# Fitting a nanobody to a BolA family protein

How does a binder cover a surface where positive charges sit among greasy side chains? Burying hydrocarbon is usually favorable, but taking water away from a charge is costly. A largely helical site on a BolA family transcriptional regulator poses this problem, with arginine and lysine close to leucine, methionine and tyrosine.

Target sequence: MRKRPLDAETIRKLIESGLPEARVDVQGEDGVHFEATVVSPAFVGKAPLARHRMVYATLGELMGGAIHALQLKTLTPDEA

Starting nanobody (VHH): QVQLQESGGGLVQPGGSLRLSCAASGFTFSSYDMSWVRQAPEKGLEWVSTIMSIGTKKYYKDSVKGRFTVSRDNAKNTLYLQMNSLKPEDAAQYYCARLDPNNFGDDELAIDLRGQGTQVTVSS

Co-folded model of the target and the binder:
């Protein structure tokens, strides 16, 4: 049995590694389209685009390569 | 030399279209997230659109969604803004901006380089 090259658990772990105070939920039942909800105190005072750039930075070269379709919901703890 | 040079501005009637271009030189264009920002008389600088370095992630100010399309051609080191259904409130000096990859900023912009701009005027 072989794992897919990319799955939601891998995406979640990468985001958590790069944003250690974040609570991360990643869904992607089809293995192609993923949705991540990221709750972090690091987003306080940051606009949505800045928060998205922070999350995408944790994924590095996988963005544009193995990750083609990732939707983000980025929240502070108060917004969650 | 590191430069951004905007072009394609002009005078257009309400409902008309313009395509802005931004030629980048002196740096690795494909490595940078890029933005369009604008400034109208007596107003502060306003974010319009951002396109990520990979080119498939695009973001728009709510008031321009559905009317403006940002794009980039990394082989030509060029950023574009297609503006359709232009309104008088879109009249402004439009700037191409490079975002700092190591600074995410406290707002929607972390600009480390900006061009001199191109003027868009909307009038009958």
């Amino acid at each position: 049995m072989r794992k897919r090259p990319l799955d939601a658990e891998t995406i979640r772990k990468l985001i958590e590694s790069g944003l250690p105070e974040a609570r991360v939920d990643v869904q992607g039942e089809d293995g192609v389209h993923f949705e991540a909800t990221v709750v972090s105190p690091a987003f306080v005072g940051k606009a949505p685009l800045a928060r998205h750039r922070m999350v995408y930075a944790t994924l590095g070269e996988l963005m544009g390569g193995a990750i083609h379709a990732l939707q983000l919901k980025t929240l502070t703890p108060d917004e969650a | 030399q590191v430069q951004l040079q905007e072009s394609g501005g002009g005078l257009v009637q309400p409902g008309g279209s313009l395509r802005l271009s931004c030629a980048a030189s002196g740096f690795t264009f494909s490595s940078y997230d890029m933005s369009w920002v604008r400034q109208a008389p007596e107003k502060g600088l306003e974010w319009v659109s951002t396109i990520m370095s990979i080119g498939t992630k695009k973001y728009y100010k709510d008031s321009v969604k559905g009317r403006f399309t940002v794009s980039r051609d990394n082989a030509k080191n060029t950023l574009y803004l297609q503006m359709n259904s232009l309104k008088p409130e879109d009249a402004a000096q439009y700037y191409c901006a490079r975002l700092d990859p190591n600074n995410f900023g406290d707002d929607e912009l972390a600009i480390d380089l900006r061009g001199q701009g191109t003027q868009v005027t909307v009038s009958s």

Every structure and binding verdict here comes from computation, and none is measured in an experiment. Each variant is compared with the reference, the best design so far. Replacements are always in the nanobody, whose binding loops are CDR1, CDR2 and CDR3. Numbering runs sequentially along each chain and follows no antibody scheme.

1. Problem: Met52Asp changes a CDR2 residue lying against target Arg53 and Tyr56. The claim is that it binds better than the starting design. Agree or disagree? Solution: Disagree; it is predicted to bind worse. No reliable pose emerges, but a short, charged aspartate probably cannot cover the surface that methionine does.

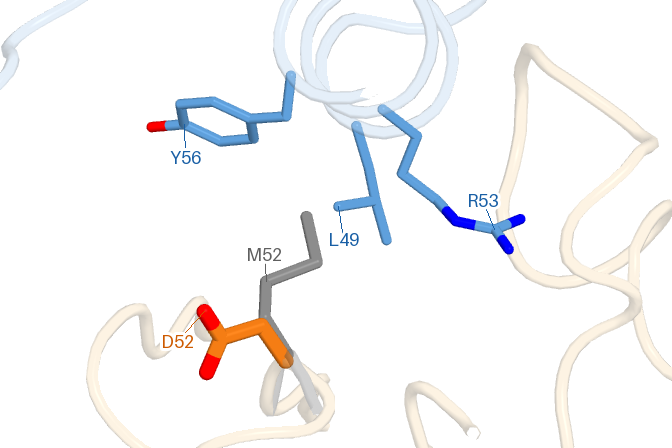
Met52Asp laid onto the reference pose near target Leu49, Arg53 and Tyr56, with the old side chain gray, the new one orange and target residues blue. Throughout, dashed lines are the polar contacts of just the one model drawn; the text counts only contacts that most of the models share.

2. Problem: Lys57Val in CDR2 comes with Leu99Glu in CDR3. The lysine rests on target Tyr56, the leucine on target Arg53. Would skipping this variant mean missing a better binder? Solution: No, predicted binding declines. The complex is not modelled with confidence. Either replacement could cost packing, and their effects cannot be separated.

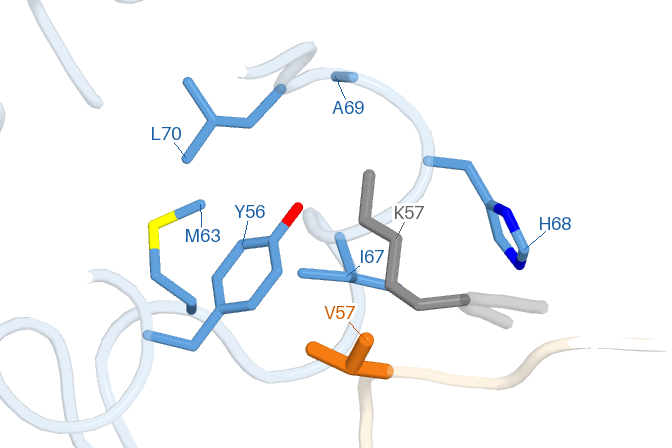
Lys57Val near target Tyr56, Met63 and Leu70.

3. Problem: Thr50Met alters a CDR2 contact with target Leu49. Is it worth synthesizing for tighter binding? Solution: Probably not; computed binding looks unchanged, so threonine stays. Methionine reaches target Arg53 as well as Leu49, but the cost of ordering a flexible side chain may offset the added contact.

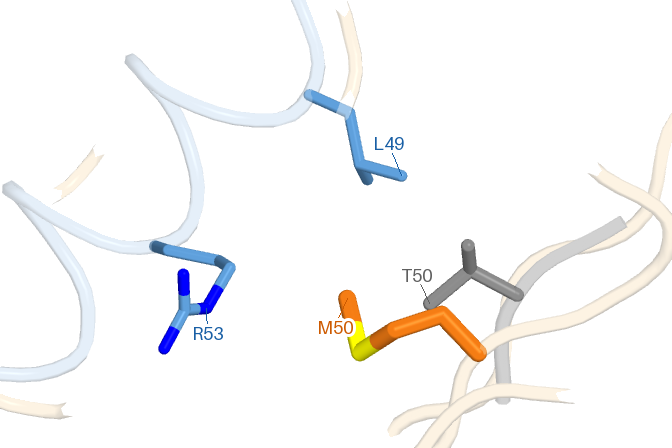
Thr50Met beside target Leu49 and Arg53.

4. Problem: Leu99Trp and Pro101Tyr put two aromatics into CDR3, where the leucine presses on target Arg53 and the proline only grazes it. Do they do anything to binding? Solution: Yes, they are predicted to weaken it. There is no dependable pose. Crowding or a changed loop shape could be responsible, and neither replacement can be blamed alone.

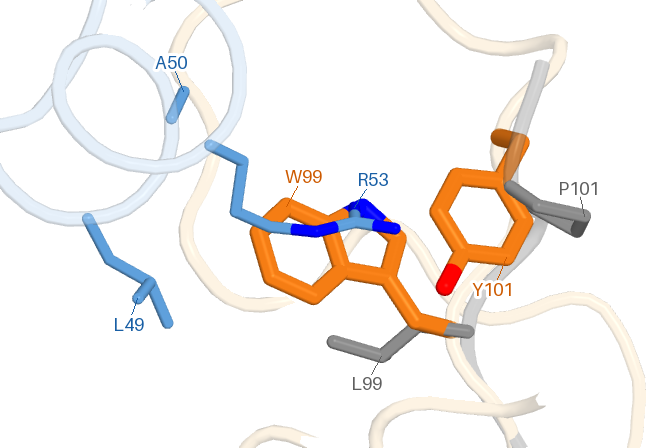
Leu99Trp and Pro101Tyr laid onto the reference pose near target Leu49, Ala50 and Arg53.

5. Problem: Gly105Ala and Asp107Asn both change CDR3. The glycine makes a backbone hydrogen bond with target Lys46, and the aspartate brushes target Ala47 and Ala50. This pair beats the reference: agree or disagree? Solution: Agree; predicted binding is far better, and both replacements enter the reference. Ala105 only skims target Lys46 and Ala50, and Asn107 skims target Leu49. Between them, however, binder Asp106 gains packing against target Lys46 and Ala47, plus a hydrogen bond to the latter's backbone. The pair may help by reseating the loop.

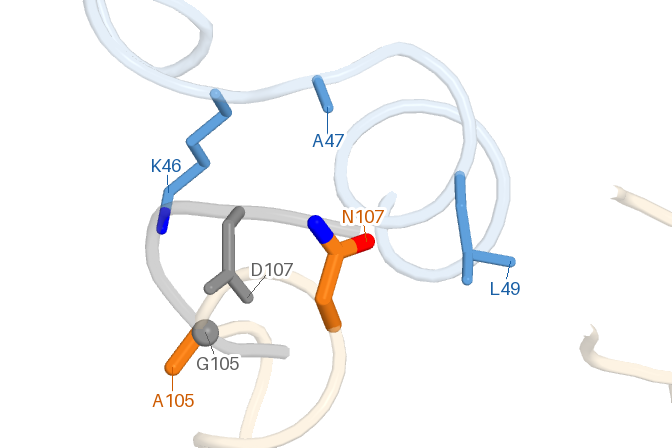
Gly105Ala and Asp107Asn near target Lys46, Ala47 and Leu49.

6. Problem: Asp106Glu lengthens the CDR3 residue now settled against target Lys46 and Ala47. Would leaving it off the panel lose a better binder? Solution: No, modelled binding falls. Glutamate keeps the hydrogen bond to the backbone of target Ala47 but loses the packing, which suggests that the shorter acid fits more snugly.

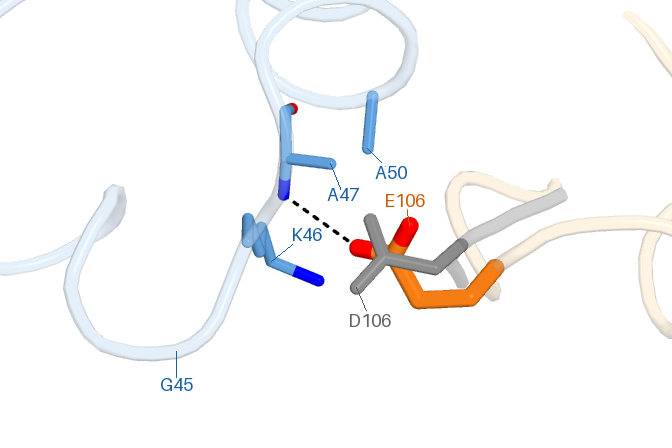
Asp106Glu near target Gly45, Lys46, Ala47 and Ala50.

7. Problem: Asn107His changes a CDR3 residue in glancing contact with target Leu49. Is it worth making if tighter binding is the goal? Solution: Yes, likely so; predicted binding improves, and His107 joins the reference. Histidine touches target Ala47 and Leu49 only lightly, so the contacts do not explain the gain.

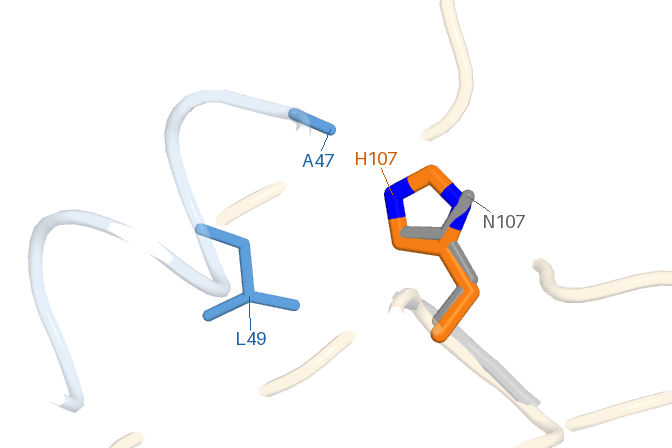
Asn107His beside target Ala47 and Leu49.

8. Problem: Asp33Glu extends the CDR1 acid that forms a salt bridge with target Arg53. Does it affect binding at all? Solution: Yes, it greatly weakens predicted binding, leaving no trustworthy pose. Since the charge is unchanged, the likely trouble is geometry: an extra methylene may push the carboxylate out of line with the arginine.

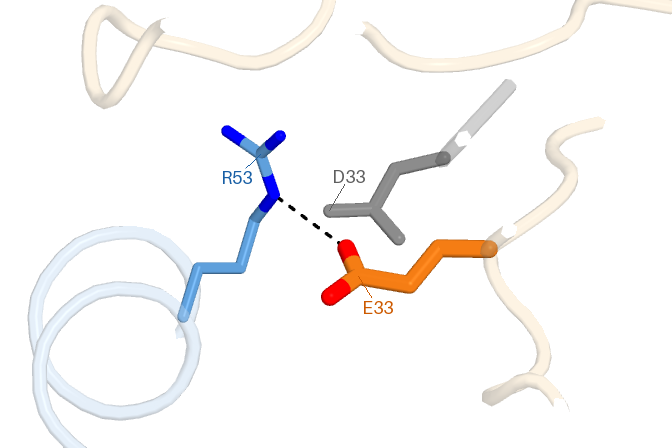
Asp33Glu beside target Arg53.

9. Problem: Asp106Ile puts a branched hydrocarbon where the CDR3 aspartate meets target Lys46 and hydrogen bonds to target Ala47. The claim is tighter binding. Agree or disagree? Solution: Disagree; it is expected to bind far worse. Its placement is uncertain, but isoleucine's side chain cannot hydrogen bond, which may leave the target backbone without a partner.

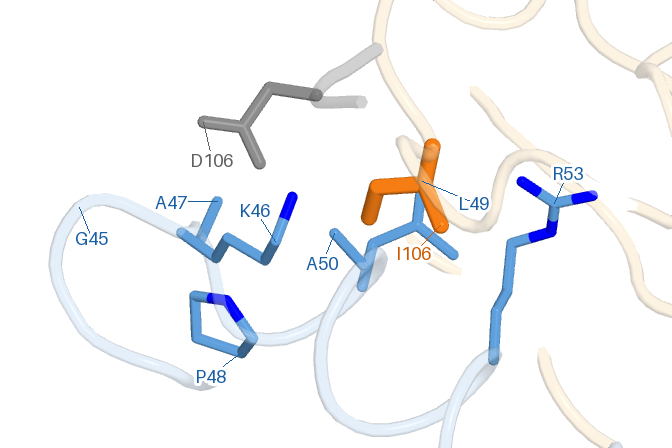
Asp106Ile laid onto the reference pose near target Lys46, Ala47 and their neighbors.

10. Problem: Ile54His changes the CDR2 residue resting on target Met63. Would passing over it mean missing a better binder? Solution: No, computed binding drops steeply, and no convincing pose is found. The polar imidazole is probably a poor substitute for hydrocarbon next to methionine.

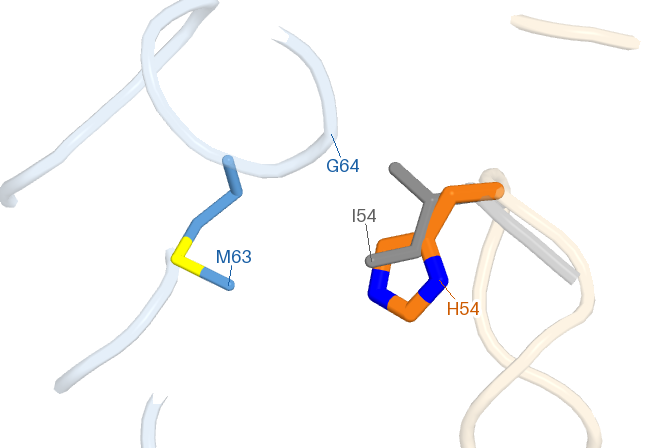
Ile54His laid onto the reference pose near target Met63 and Gly64.

11. Problem: Ala110Asn adds an amide at a CDR3 position that just reaches target Arg53. Is it worth synthesizing for higher affinity? Solution: No, it is predicted to bind worse. Asparagine makes the same marginal contact, leaving the decline unexplained.

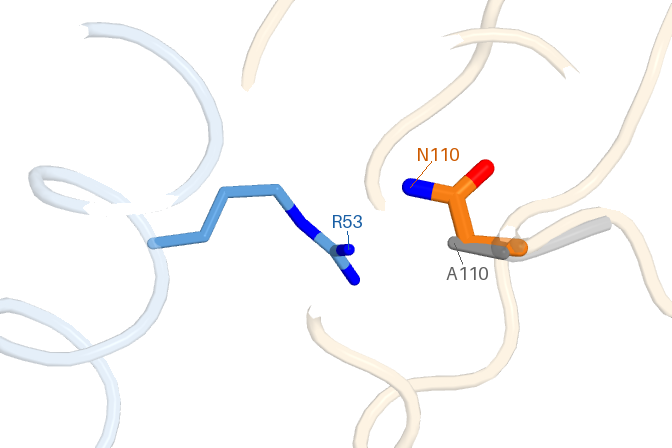
Ala110Asn beside target Arg53.

12. Problem: Ile54Phe puts a phenyl ring in place of the CDR2 side chain that contacts target Met63. Does it change binding? Solution: Yes, it strengthens predicted binding, and Phe54 is carried into the reference. The ring lies against target Tyr56 as well as Met63. Given the histidine result, the benefit probably comes from a larger nonpolar surface, since a ring alone is not enough.

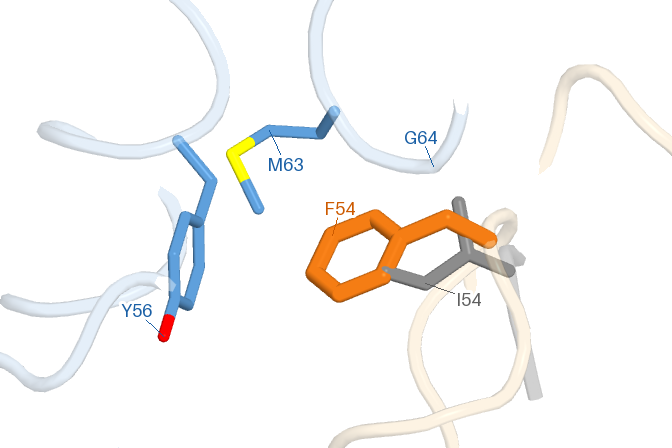
Ile54Phe near target Tyr56, Met63 and Gly64.

13. Problem: Phe104Leu changes a CDR3 residue that covers target Arg53, Met54 and Ala57 and makes a backbone hydrogen bond with target Lys46. It outperforms the reference: agree or disagree? Solution: Disagree; modelled binding is far worse. Leucine still meets target Arg53 and Met54, but the Ala57 contact and hydrogen bond disappear. It seems to lack the ring's reach and flat shape.

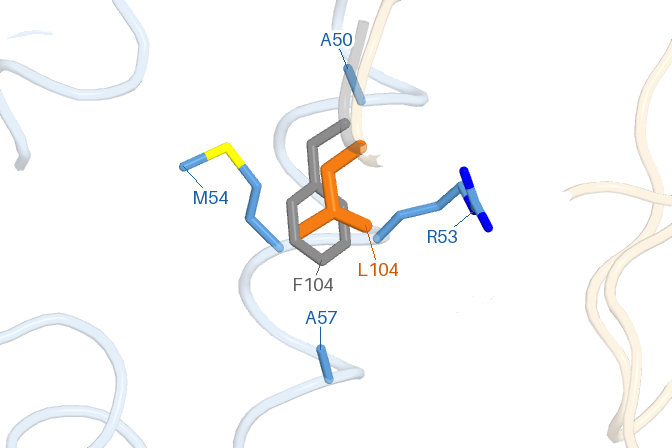
Phe104Leu near target Ala50, Arg53, Met54 and Ala57.

14. Problem: Phe104Tyr adds a hydroxyl to that same ring over target Arg53, Met54 and Ala57. Would omitting it cost the panel a better binder? Solution: No, predicted binding declines. Tyrosine keeps the backbone hydrogen bond and most of the packing but loses target Ala57, perhaps because the hydroxyl shifts the ring. A new hydrogen bond from binder Lys57 to the backbone of target Leu70 apparently does not compensate.

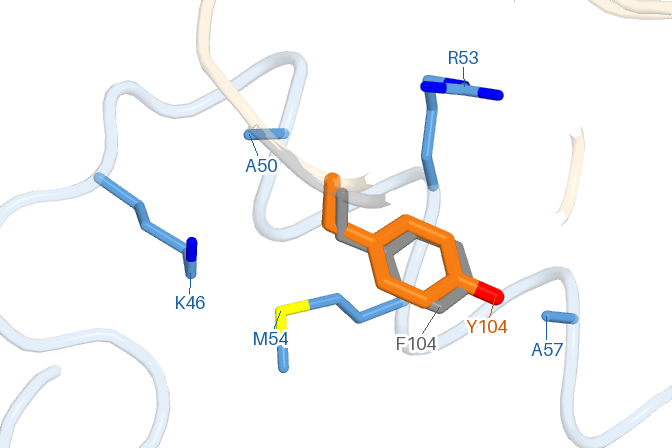
Phe104Tyr near target Lys46, Arg53, Met54 and Ala57.

15. Problem: Asp33Gln swaps the CDR1 salt-bridge partner of target Arg53 for a neutral amide. Is it worth making for a tighter grip? Solution: No, it is predicted to bind far worse. Glutamine lies against the arginine and hydrogen bonds to its side chain and backbone. Binder Lys57 gains a hydrogen bond to the backbone of target Leu70, while binder Asp106 loses its packing with target Lys46. Together with the glutamate result, this suggests that both charge and short length matter.

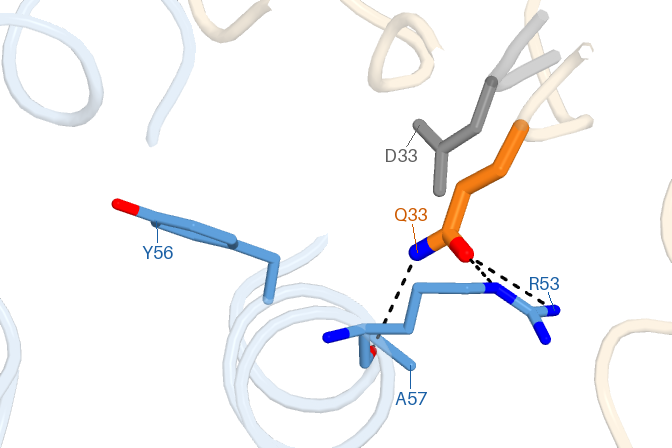
Asp33Gln near target Arg53, Tyr56 and Ala57.

16. Problem: Asp106Leu replaces the CDR3 aspartate on target Lys46 and Ala47 with a similarly shaped hydrocarbon. Does binding respond? Solution: Yes, it weakens sharply in the prediction, with no reliable pose. Glutamate keeps the hydrogen bond and suffers less than leucine or isoleucine, so a polar acceptor appears important here.

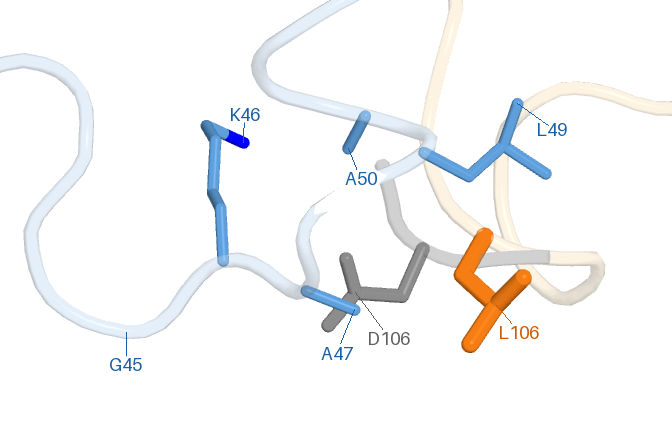
Asp106Leu laid onto the reference pose near target Lys46, Ala47 and Leu49.

17. Problem: Leu99Gln makes a CDR3 contact with target Arg53 polar. The claim is that this gives a better binder. Agree or disagree? Solution: Disagree; computed binding is far worse. Glutamine still lies against the arginine, but binder Asp106 loses its packing with target Lys46 and Ala47. Leucine may therefore help hold the rest of the loop in place.

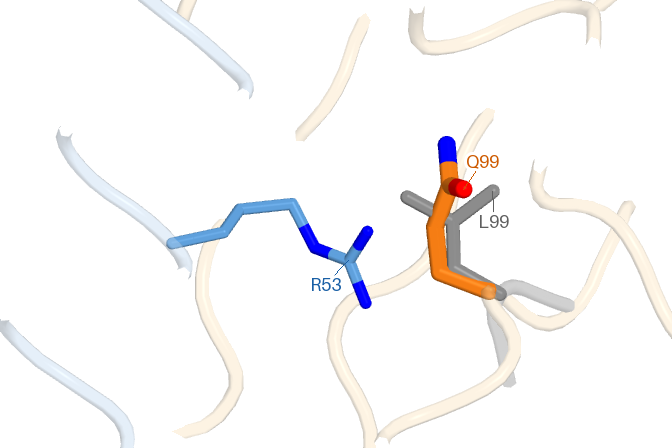
Leu99Gln beside target Arg53.

18. Problem: Asn103Trp enlarges a CDR3 residue that has a backbone hydrogen bond with target Arg53. Would setting it aside mean overlooking a better binder? Solution: No, predicted binding falls a long way. The pose is unresolved, though the bulky indole may disturb the loop's approach to the arginine.

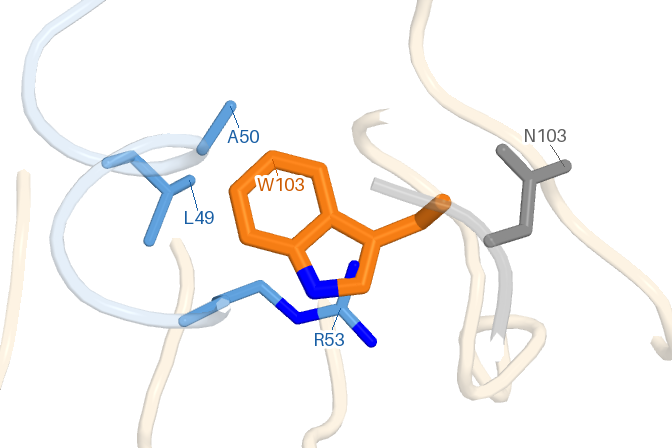
Asn103Trp laid onto the reference pose near target Leu49, Ala50 and Arg53.

19. Problem: Phe54Glu and Phe104Leu replace two rings, one in CDR2 on target Tyr56 and Met63, the other in CDR3 on target Arg53, Met54 and Ala57. Is the pair worth synthesizing? Solution: No, it is expected to bind far worse, and it cannot be placed with confidence. Phe104Leu is already very costly alone, so the glutamate's share is unknown, although a charge seems ill suited to that nonpolar patch.

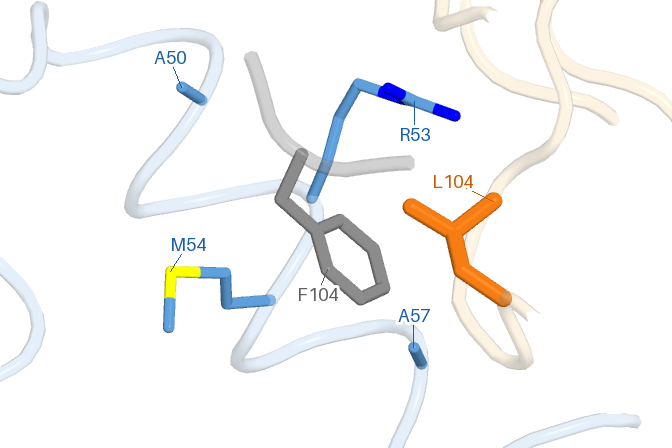
Phe104Leu laid onto the reference pose near target Ala50, Arg53, Met54 and Ala57.

The best design overall is variant 12, which carries Ile54Phe, Gly105Ala and Asp107His relative to the start. It is predicted to bind far better than the starting nanobody, and its interface is modelled with confidence.

Final sequence: QVQLQESGGGLVQPGGSLRLSCAASGFTFSSYDMSWVRQAPEKGLEWVSTIMSFGTKKYYKDSVKGRFTVSRDNAKNTLYLQMNSLKPEDAAQYYCARLDPNNFADHELAIDLRGQGTQVTVSS

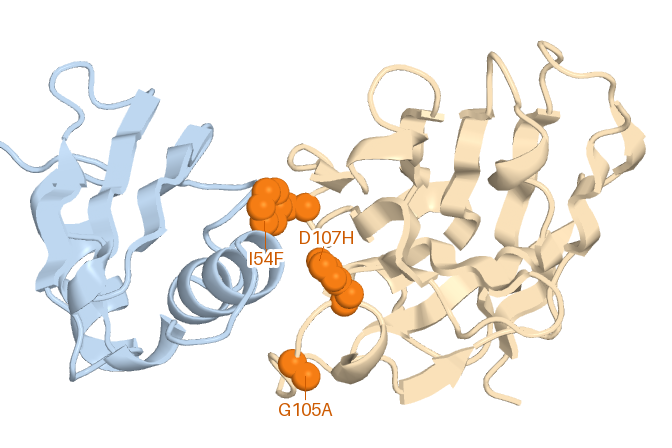
The whole final complex, with the target pale blue, the binder pale orange and the side chains that differ from the start as orange spheres.

What does this target want from a binder? The predictions favor surrounding target Arg53 with both polar and nonpolar partners: a short acid at binder position 33, leucine at 99, methionine at 52, and backbone hydrogen bonds involving binder Asp100 and Asn103. They favor phenylalanine at binder position 54, against target Tyr56 and Met63, and at 104, across target Arg53, Met54 and Ala57. Binder Thr50, Tyr59 and framework Trp47 cover target Leu49, while binder Tyr59 also hydrogen bonds to target His52 and binder Lys57 rests on target Tyr56.

At the target's Lys46 and Ala47 loop, the predictions favor binder Asp106, flanked by the lightly touching Ala105 and His107. They disfavor lengthening or neutralizing the binder's aspartates at 33 and 106, putting polar side chains at 52, 54 or 99, and placing tryptophan at 103 or asparagine at 110. Even leucine or tyrosine at 104 lowers predicted binding, so shape appears to matter here as well as chemical class.